# Shaping a nanobody against the REDY-like protein HapK

The surface this nanobody covers on HapK, a REDY-like protein from Algoriphagus, is made of helical stretches beside a β-strand. It mixes acidic and hydrophobic side chains with backbone groups that are open to hydrogen bonding.

The target sequence, possibly one domain of the protein: MKKVIITAKVEDSAKWEEGFRTHGELFKRQTCASPIHISIQEGNEVALIFEVENLDTYMKILETEGPAAMANDGVIRETVKIFVMDKEFHL

The starting nanobody: QVQLQESGGGLVQPGGSLRLSCAASGTTINSRLMGWYRQAPGKERELVASITPGGRTFYAESVEGRFTISRDNVKNTLYLQMNSLKPEDTAMYYCRDILSDSWGQGTQVTVSS

The two are predicted to dock like this:
Amino acid sequence: MKKVIITAKVEDSAKWEEGFRTHGELFKRQTCASPIHISIQEGNEVALIFEVENLDTYMKILETEGPAAMANDGVIRETVKIFVMDKEFHL
Amino acid sequence: QVQLQESGGGLVQPGGSLRLSCAASGTTINSRLMGWYRQAPGKERELVASITPGGRTFYAESVEGRFTISRDNVKNTLYLQMNSLKPEDTAMYYCRDILSDSWGQGTQVTVSS
């Protein structure tokens, strides 16, 4: 499983969370594992961390359906950053 | 604001090669889902190739094996290397930051038979 972090600014954090929580079927098609962890900061900044079973499937669906879903949720799409974890530090 | 500027298009004979460049500003393309699209006259824009933040690439079946998408994070520039060009590759080529739906103005590629 690959771990993914997404950060973004949004127009309105409460409206973003409301819309985000409607996308369960989209996230399942993207092979996201439950749960998706979210953080909402002052200044309308959000972060997500989650795991995906198939990164290629995740990214293909993000390409085609992501822009509309993000626009619907009020994501300021030019601020979106995606981090795919590829390194580890074992204690 | 994300700003994208394509260059490198031109006239080329069948079997020839071109490299397109897309200079980006207002973002760091290393963390973005980026793509090349093309539009022939009377047709819809179609995805040609895309590259993920992790460096995975995807290609339209019609160009797989002939085209290569890449990026230079120091220059903040996206590339499309086009080899073995065919007349059906003739189109306006566009760079896109996919999630922000930001587009460049395009660069024309013409492959004369």
């Amino acid at each position: 499983m690959k771990k993914v972090i997404i950060t973004a600014k949004v127009e309105d954090s409460a409206k973003w969370e409301e819309g985000f929580r409607t996308h369960g079927e989209l996230f399942k098609r993207q092979t996201c594992a439950s749960p998706i962890h979210i953080s909402i900061q002052e200044g309308n900044e959000v972060a997500l961390i989650f795991e995906v079973e198939n990164l290629d499937t995740y990214m293909k669906i993000l390409e085609t359906e992501g822009p509309a879903a993000m626009a619907n949720d009020g994501v300021i799409r030019e601020t979106v950053k995606i981090f795919v974890m590829d390194k580890e530090f074992h204690l | 604001q994300v700003q994208l500027q394509e260059s490198g298009g031109g006239l080329v004979q069948p079997g020839g090669s071109l490299r397109l460049s897309c200079a980006a500003s207002g973002t760091t393309i290393n963390s973005r889902l980026m793509g090349w699209y093309r539009q022939a006259p009377g047709k819809e824009r179609e995805l040609v190739a895309s590259i993920t933040p992790g460096g995975r690439t995807f290609y339209a079946e019609s160009v797989e094996g002939r085209f290569t998408i890449s990026r230079d994070n120091v220059k903040n520039t996206l590339y499309l290397q086009m080899n073995s060009l065919k007349p059906e590759d003739t189109a306006m080529y566009y760079c896109r930051d996919i999630l922000s739906d930001s587009w460049g103005q395009g660069t024309q590629v013409t492959v004369s038979s």

Every structure and outcome here comes from prediction, and none has been measured. Residues are numbered sequentially along each chain, without an antibody numbering scheme. Each variant is built on, and compared with, the best design so far, called the incumbent. Mutations are always in the binder.

## 1. T28I and G54A

Q: T28 in CDR1 and G54 in CDR2 make no lasting contact with the target. What do T28I and G54A do?

A: The variant comes out behind in the prediction, and the starting design remains the incumbent. No reliable bound arrangement emerges, so contacts cannot explain the loss or assign it to either mutation.

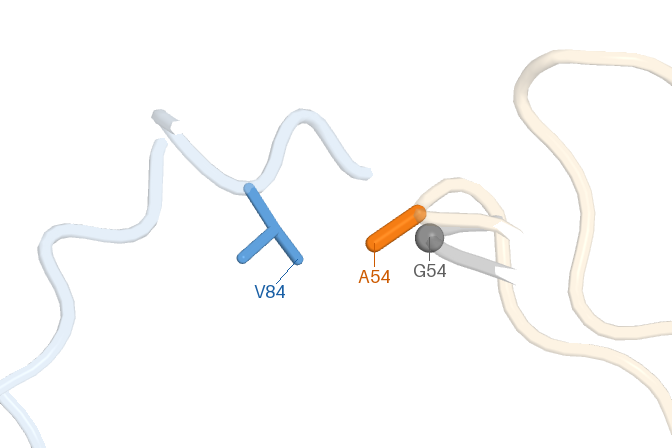
G54A near target V84, with the old side chain gray, the new one orange and target residues blue. Only one of the repeated predictions is pictured each time, with dashes for its possible hydrogen bonds; the description keeps to bonds found in a majority of the models.

## 2. R56K, F58K and L99I

Q: In CDR2, R56 touches target L55 and forms a salt bridge with D56, while F58 lies against target D56, M59 and K60. In CDR3, L99 meets target L62, P67 and M70, and its backbone hydrogen-bonds to R77. How do R56K, F58K and L99I fare?

A: They are predicted to be beneficial, and all three are kept. K56 retains the salt bridge, and K58 grazes target E63. I99 keeps the backbone bond and nestles against target L62, R77 and V80, while framework V2 reaches target E78. Trading an aromatic ring for lysine may suit this acidic helix, though no mutation is tested alone.

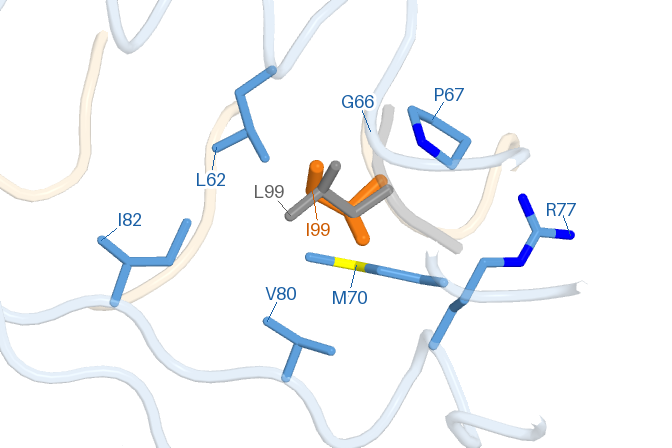
L99I among target L62, P67, M70, R77 and V80.

## 3. P53E and S100D

Q: P53 in CDR2 rests on target I82, and S100 in CDR3 on target R77 and E78. What follows from adding negative charges with P53E and S100D?

A: The pair is predicted to be neutral, so the incumbent stays. E53 only brushes I82, and D100 gains a backbone hydrogen bond to R77 but sits near the like-charged E78. Binder R96 and I99 gain contacts, while others disappear, including the backbone bond from binder S31 to I82. These effects plausibly cancel.

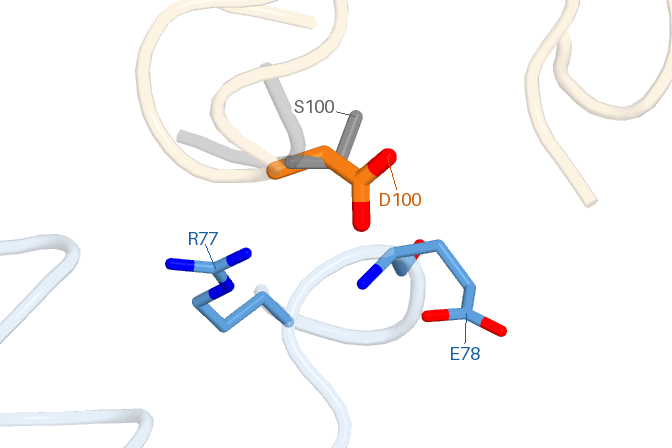
S100D beside target R77 and E78.

## 4. R32E and I99Y

Q: R32 in CDR1 hydrogen-bonds to the backbone of target R77 and V80 and leans on E78. Binder I99 sits against target L62, R77 and V80. What happens with R32E and I99Y?

A: The predicted loss is large, and both are dropped. The binder has no dependable placement. Glutamate cannot donate arginine's hydrogen bonds and may repel E78, while tyrosine may be too bulky; either could be responsible.

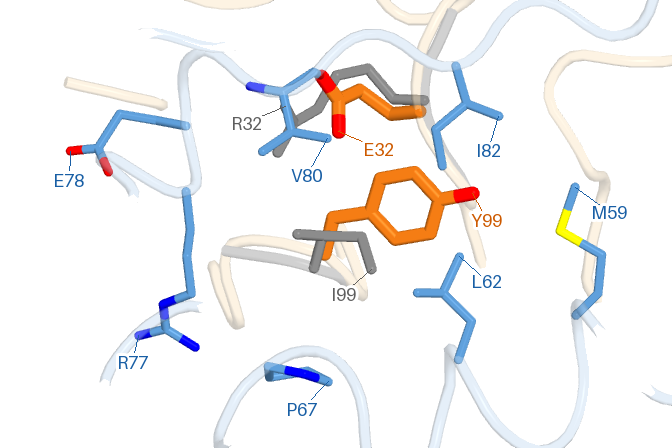
R32E and I99Y laid onto the earlier design's pose, near target L62, R77, E78 and V80.

## 5. L33I and I98V

Q: L33 in CDR1 and I98 in CDR3 both lie against target E63. Do the conservative mutations L33I and I98V matter?

A: The variant outperforms in silico and becomes the incumbent. V98 still touches E63, while I33 spans target M59, L62, E63 and I82. Branching closer to the backbone may fit this hydrophobic patch better, though the smaller valine could also contribute.

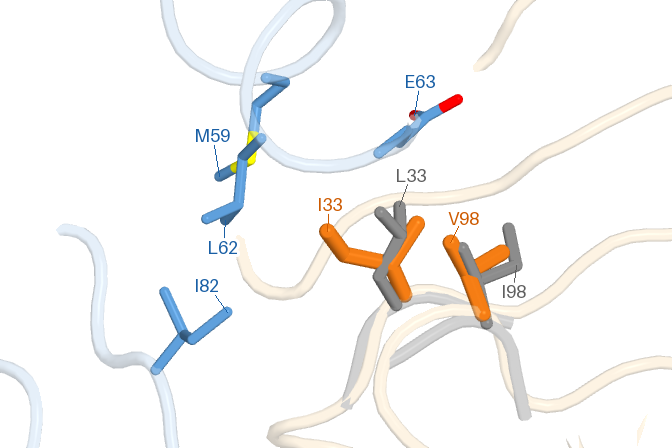
L33I and I98V with target M59, L62, E63 and I82.

## 6. S31T

Q: S31 in CDR1 touches target K81 and makes a backbone-to-backbone hydrogen bond with I82. What does S31T change?

A: It is expected to help and is carried forward. T31 preserves both interactions and also reaches target F83. The gain belongs to this mutation alone, probably because the added methyl group meets the ring and threonine favors an extended backbone suited to strand pairing.

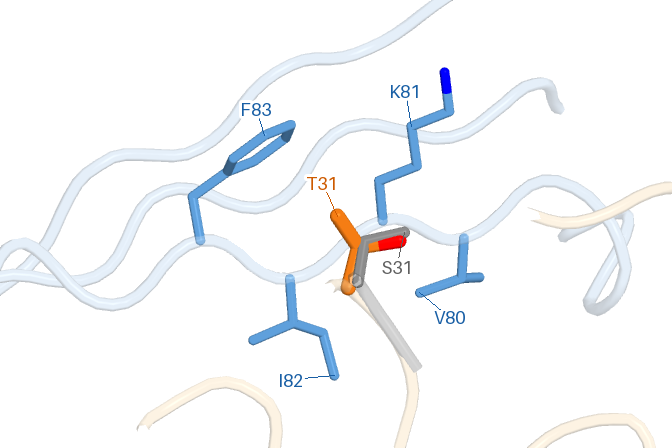
S31T alongside target V80, K81, I82 and F83.

## 7. R32K, P53R and V98I

Q: Binder R32 bonds to the target backbone at R77 and V80, P53 now covers target M59 and I82, and V98 touches target E63. How does the combination of R32K, P53R and V98I compare?

A: It comes out far behind in the prediction and is discarded. With no trustworthy complex, the reasons are conjecture: lysine may not reproduce arginine's hydrogen bonds, and removing proline may loosen CDR2.

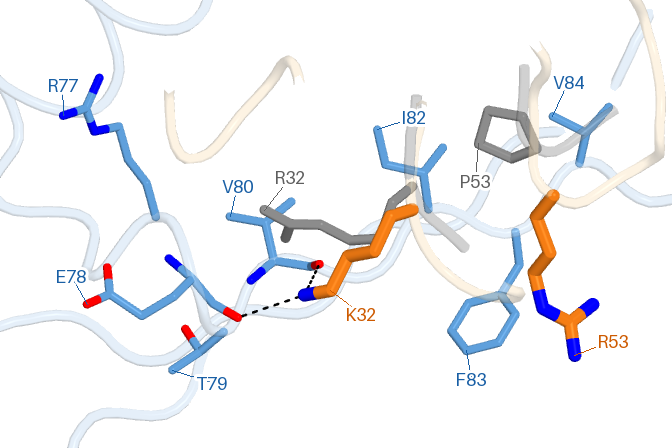
R32K and P53R with target R77, E78, V80, I82 and V84.

## 8. I99M

Q: Binder I99 contacts target L62, M70, R77 and V80, with a backbone hydrogen bond to R77. What is the effect of I99M?

A: The mutation is predicted to be deleterious, so isoleucine stays. M99 keeps the hydrogen bond and touches target L62, P67 and M70, but gives up packing against R77 and V80. A compact, branched side chain seems to fill this site better than a long, flexible one.

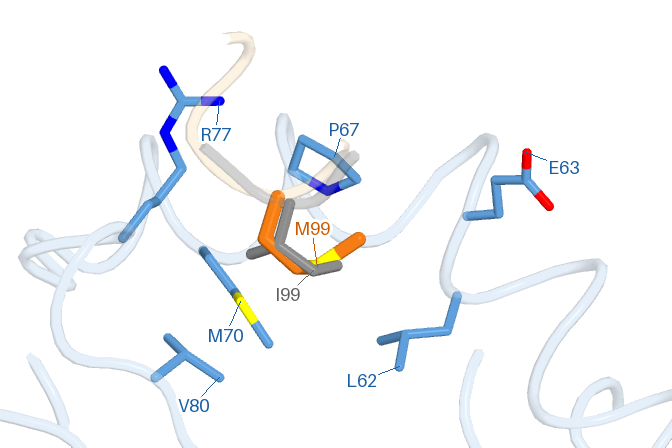
I99M among target L62, P67, M70, R77 and V80.

## 9. P53Y and G54W

Q: In CDR2, P53 sits on target M59 and I82, and G54 skims target V84. What comes of introducing aromatic rings with P53Y and G54W?

A: The variant underperforms badly in silico, leaving the incumbent in place. Its position on the target is uncertain. The loop may lack room for the rings, or may depend on the backbone shapes that proline and glycine allow.

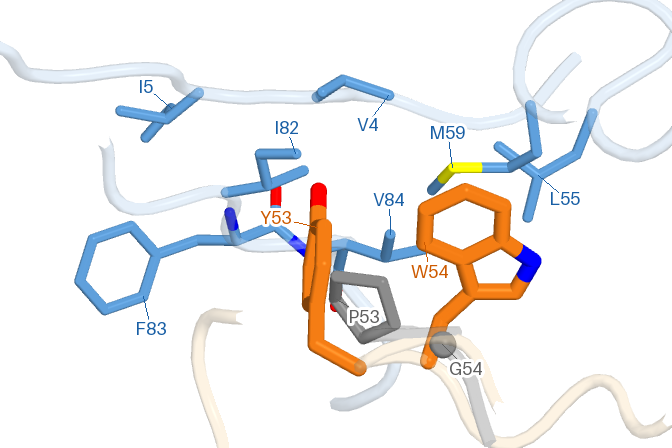
P53Y and G54W superimposed on the earlier design's pose, near target L55, M59, I82 and V84.

## 10. M34L and T52N

Q: M34 in CDR1 has no persistent target contact, and T52 in CDR2 rests on target M59. Where do M34L and T52N lead?

A: They bring a predicted gain and join the incumbent. L34 stays off the target, and N52 still meets M59. Binder T31 adds packing on target I82, while I99 trades target L62 for P67. The loops may have settled differently, but the mutated residues' own contacts do not explain the gain.

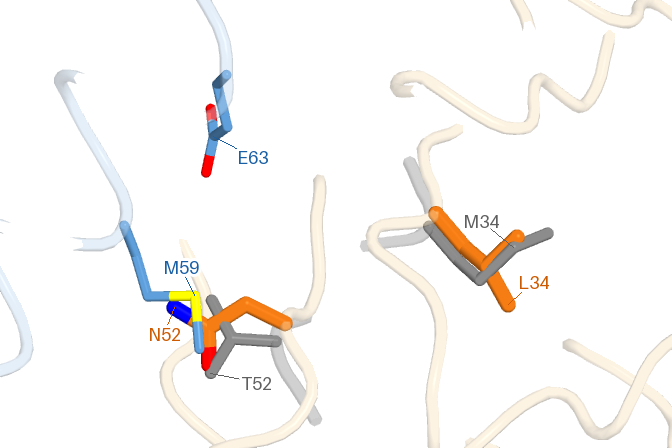
T52N and M34L with target M59 and E63.

## 11. N52W and V98M

Q: Binder N52 touches target M59, and binder V98 touches target E63. What do N52W and V98M bring?

A: They are expected to hurt considerably and are not kept. W52 lies on target D56 and M59 and hydrogen-bonds to E63, which M98 also touches. However, binder K58 loses the salt bridge it makes with E63 in the incumbent and sits near the positive target K60. Binder I99 also loses packing on target P67 and R77. The added bulk may displace more useful interactions than it creates.

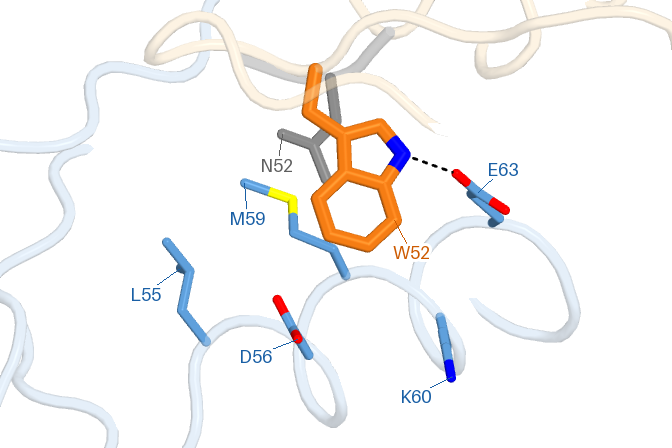
N52W against target D56, M59, K60 and E63.

## 12. T31L, R32Y and N52K

Q: Binder T31 lies along target K81, I82 and F83, R32 bonds to the target backbone at R77 and V80, and N52 meets target M59. How do T31L, R32Y and N52K perform?

A: A large predicted loss leaves the incumbent unchanged. L31 keeps the backbone bond to I82, but Y32 makes only glancing contact, without arginine's hydrogen bonds. K52 forms a salt bridge with target E63 as binder K58 loses its own. The new charge pair may merely replace the old, leaving the lost hydrogen bonds uncompensated.

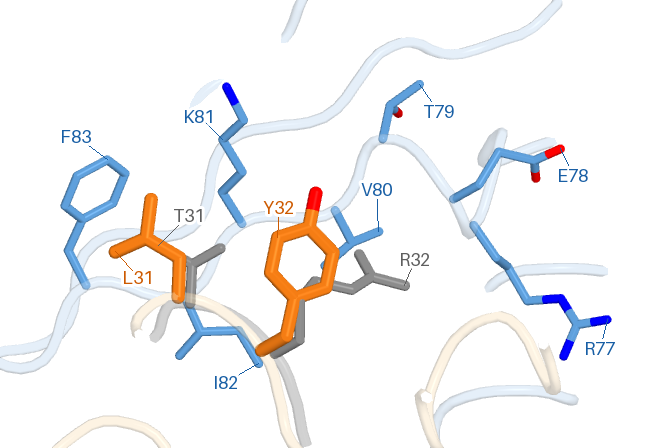
T31L and R32Y along the target from R77 to F83.

## 13. P53G and V98I

Q: Binder P53 covers target M59 and I82, and binder V98 abuts target E63. What results from P53G and V98I?

A: The pair is predicted to be strongly deleterious and is set aside. G53 makes no stable target contact. I98 still meets E63, but binder I33 loses its packing there and K58 its salt bridge. Removing proline's ring probably costs packing and rigidity, though the larger I98 may also disturb its neighbors.

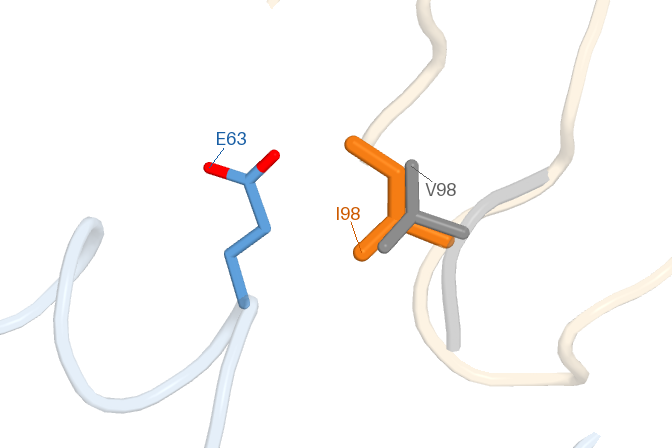
V98I next to target E63.

## 14. T31V, R32F and G54W

Q: Binder T31 pairs with the target strand at I82, R32 bonds to the target backbone at R77 and V80, and G54 lightly touches target L55, M59 and V84. What happens with T31V, R32F and G54W?

A: This variant falls far behind in the prediction, and the incumbent stands. There is no reliable complex to inspect. Phenylalanine cannot supply arginine's hydrogen bonds and tryptophan may crowd CDR2, but the mutations' effects cannot be separated.

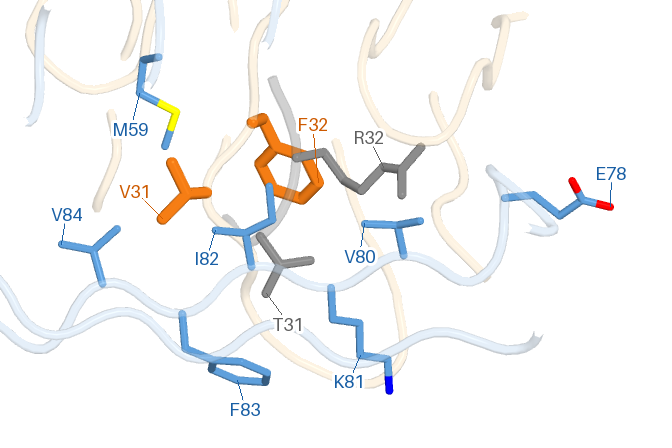
T31V and R32F with target E78, V80, K81, I82 and F83.

## 15. I33L, K56R and V98I

Q: Binder I33 now contacts target L62 and E63, K56 pairs with target D56, and V98 touches target E63. What if I33L, K56R and V98I restore the starting residues?

A: The variant underperforms by a wide margin in silico and is dropped. All three positions keep their partners, and R56 adds packing on D56, yet binder I99 loses target P67 and M70. The local contacts do not account for the loss; small shape changes may shift how CDR3 sits.

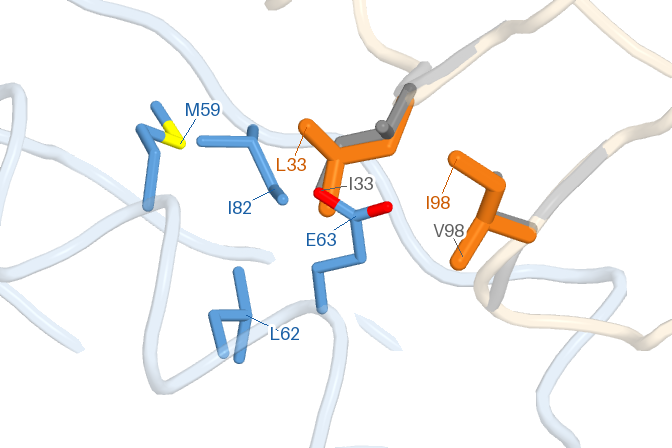
I33L and V98I near target M59, L62, E63 and I82.

## 16. T31V and I99Y

Q: Binder T31 touches target K81, I82 and F83, while binder I99 sits among target P67, M70, R77 and V80. How do T31V and I99Y fare together?

A: They are expected to hurt greatly, and neither is kept. The binder finds no convincing placement, as with I99Y in variant 4. That suggests the ring is too large for the site, although losing threonine's hydroxyl may matter too.

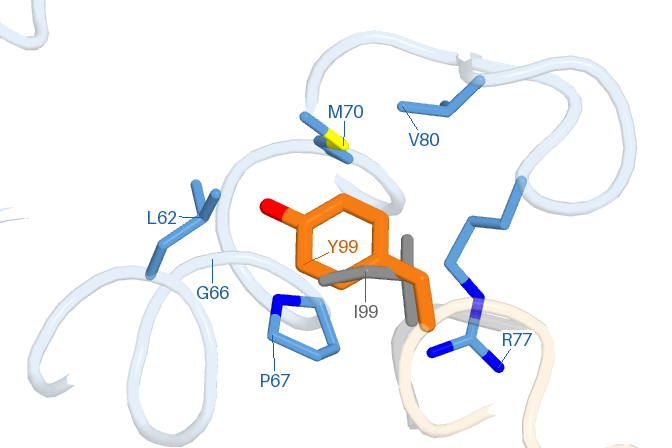
I99Y among target L62, P67, M70, R77 and V80.

## 17. N30S and G54A

Q: N30 in CDR1 grazes target I82, and G54 in CDR2 skims target L55, M59 and V84. What do N30S and G54A do?

A: The variant comes out about level in the prediction, so the incumbent is retained. S30 remains peripheral, and A54 settles against V84. Binder I33 gains packing on I82 as T31 loses it. Position 54 appears to have room for a methyl group in this setting.

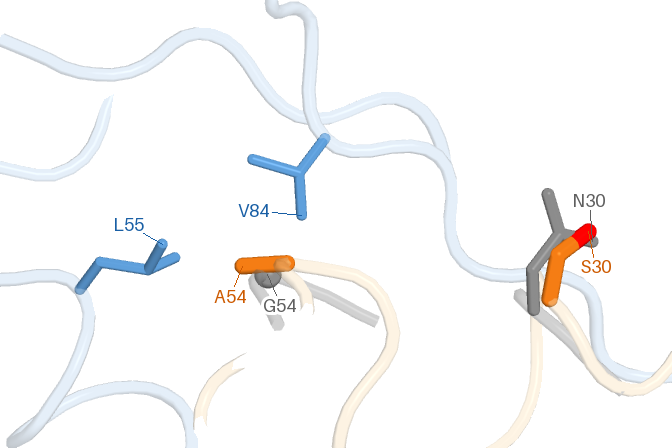
G54A and N30S with target L55 and V84.

## The resulting design

The best design is variant 10, which comes out far ahead of the start in the prediction and has a confidently modelled interface. It carries S31T, L33I, M34L, T52N, R56K, F58K, I98V and L99I.

Its sequence: QVQLQESGGGLVQPGGSLRLSCAASGTTINTRILGWYRQAPGKERELVASINPGGKTKYAESVEGRFTISRDNVKNTLYLQMNSLKPEDTAMYYCRDVISDSWGQGTQVTVSS

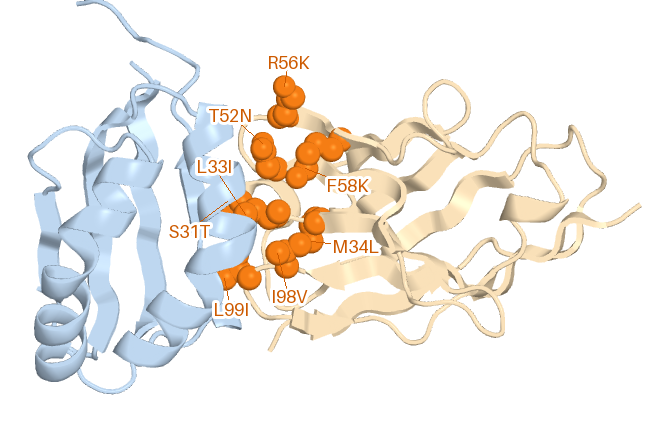
The whole final complex, with the target pale blue, the binder pale orange and side chains that differ from the start as orange spheres.

## What this target wants from a binder

Along the target strand, the predictions favor backbone hydrogen bonds backed by close packing. Binder T31 pairs with target I82 and reaches F83, while binder R32 bonds to the target backbone at R77 and V80.

Against the hydrophobic surface, they favor compact side chains: binder I99 among target P67, M70 and V80, I33 on target L62 and E63, and P53 over target M59 and I82. The modestly sized N52 and V98 complete this packing. On the acidic helix, binder K56 and K58 supply positive charge to target D56 and E63, respectively.

The predictions disfavor methionine at binder position 99. Large predicted losses accompany replacing R32, putting tyrosine at 99 or tryptophan at 54, enlarging N52 or V98, changing T31 to valine or leucine, and changing P53 to glycine, arginine or tyrosine. Only S31T and I99M are tested alone, so the other preferences are inferred from combinations and modelled contacts.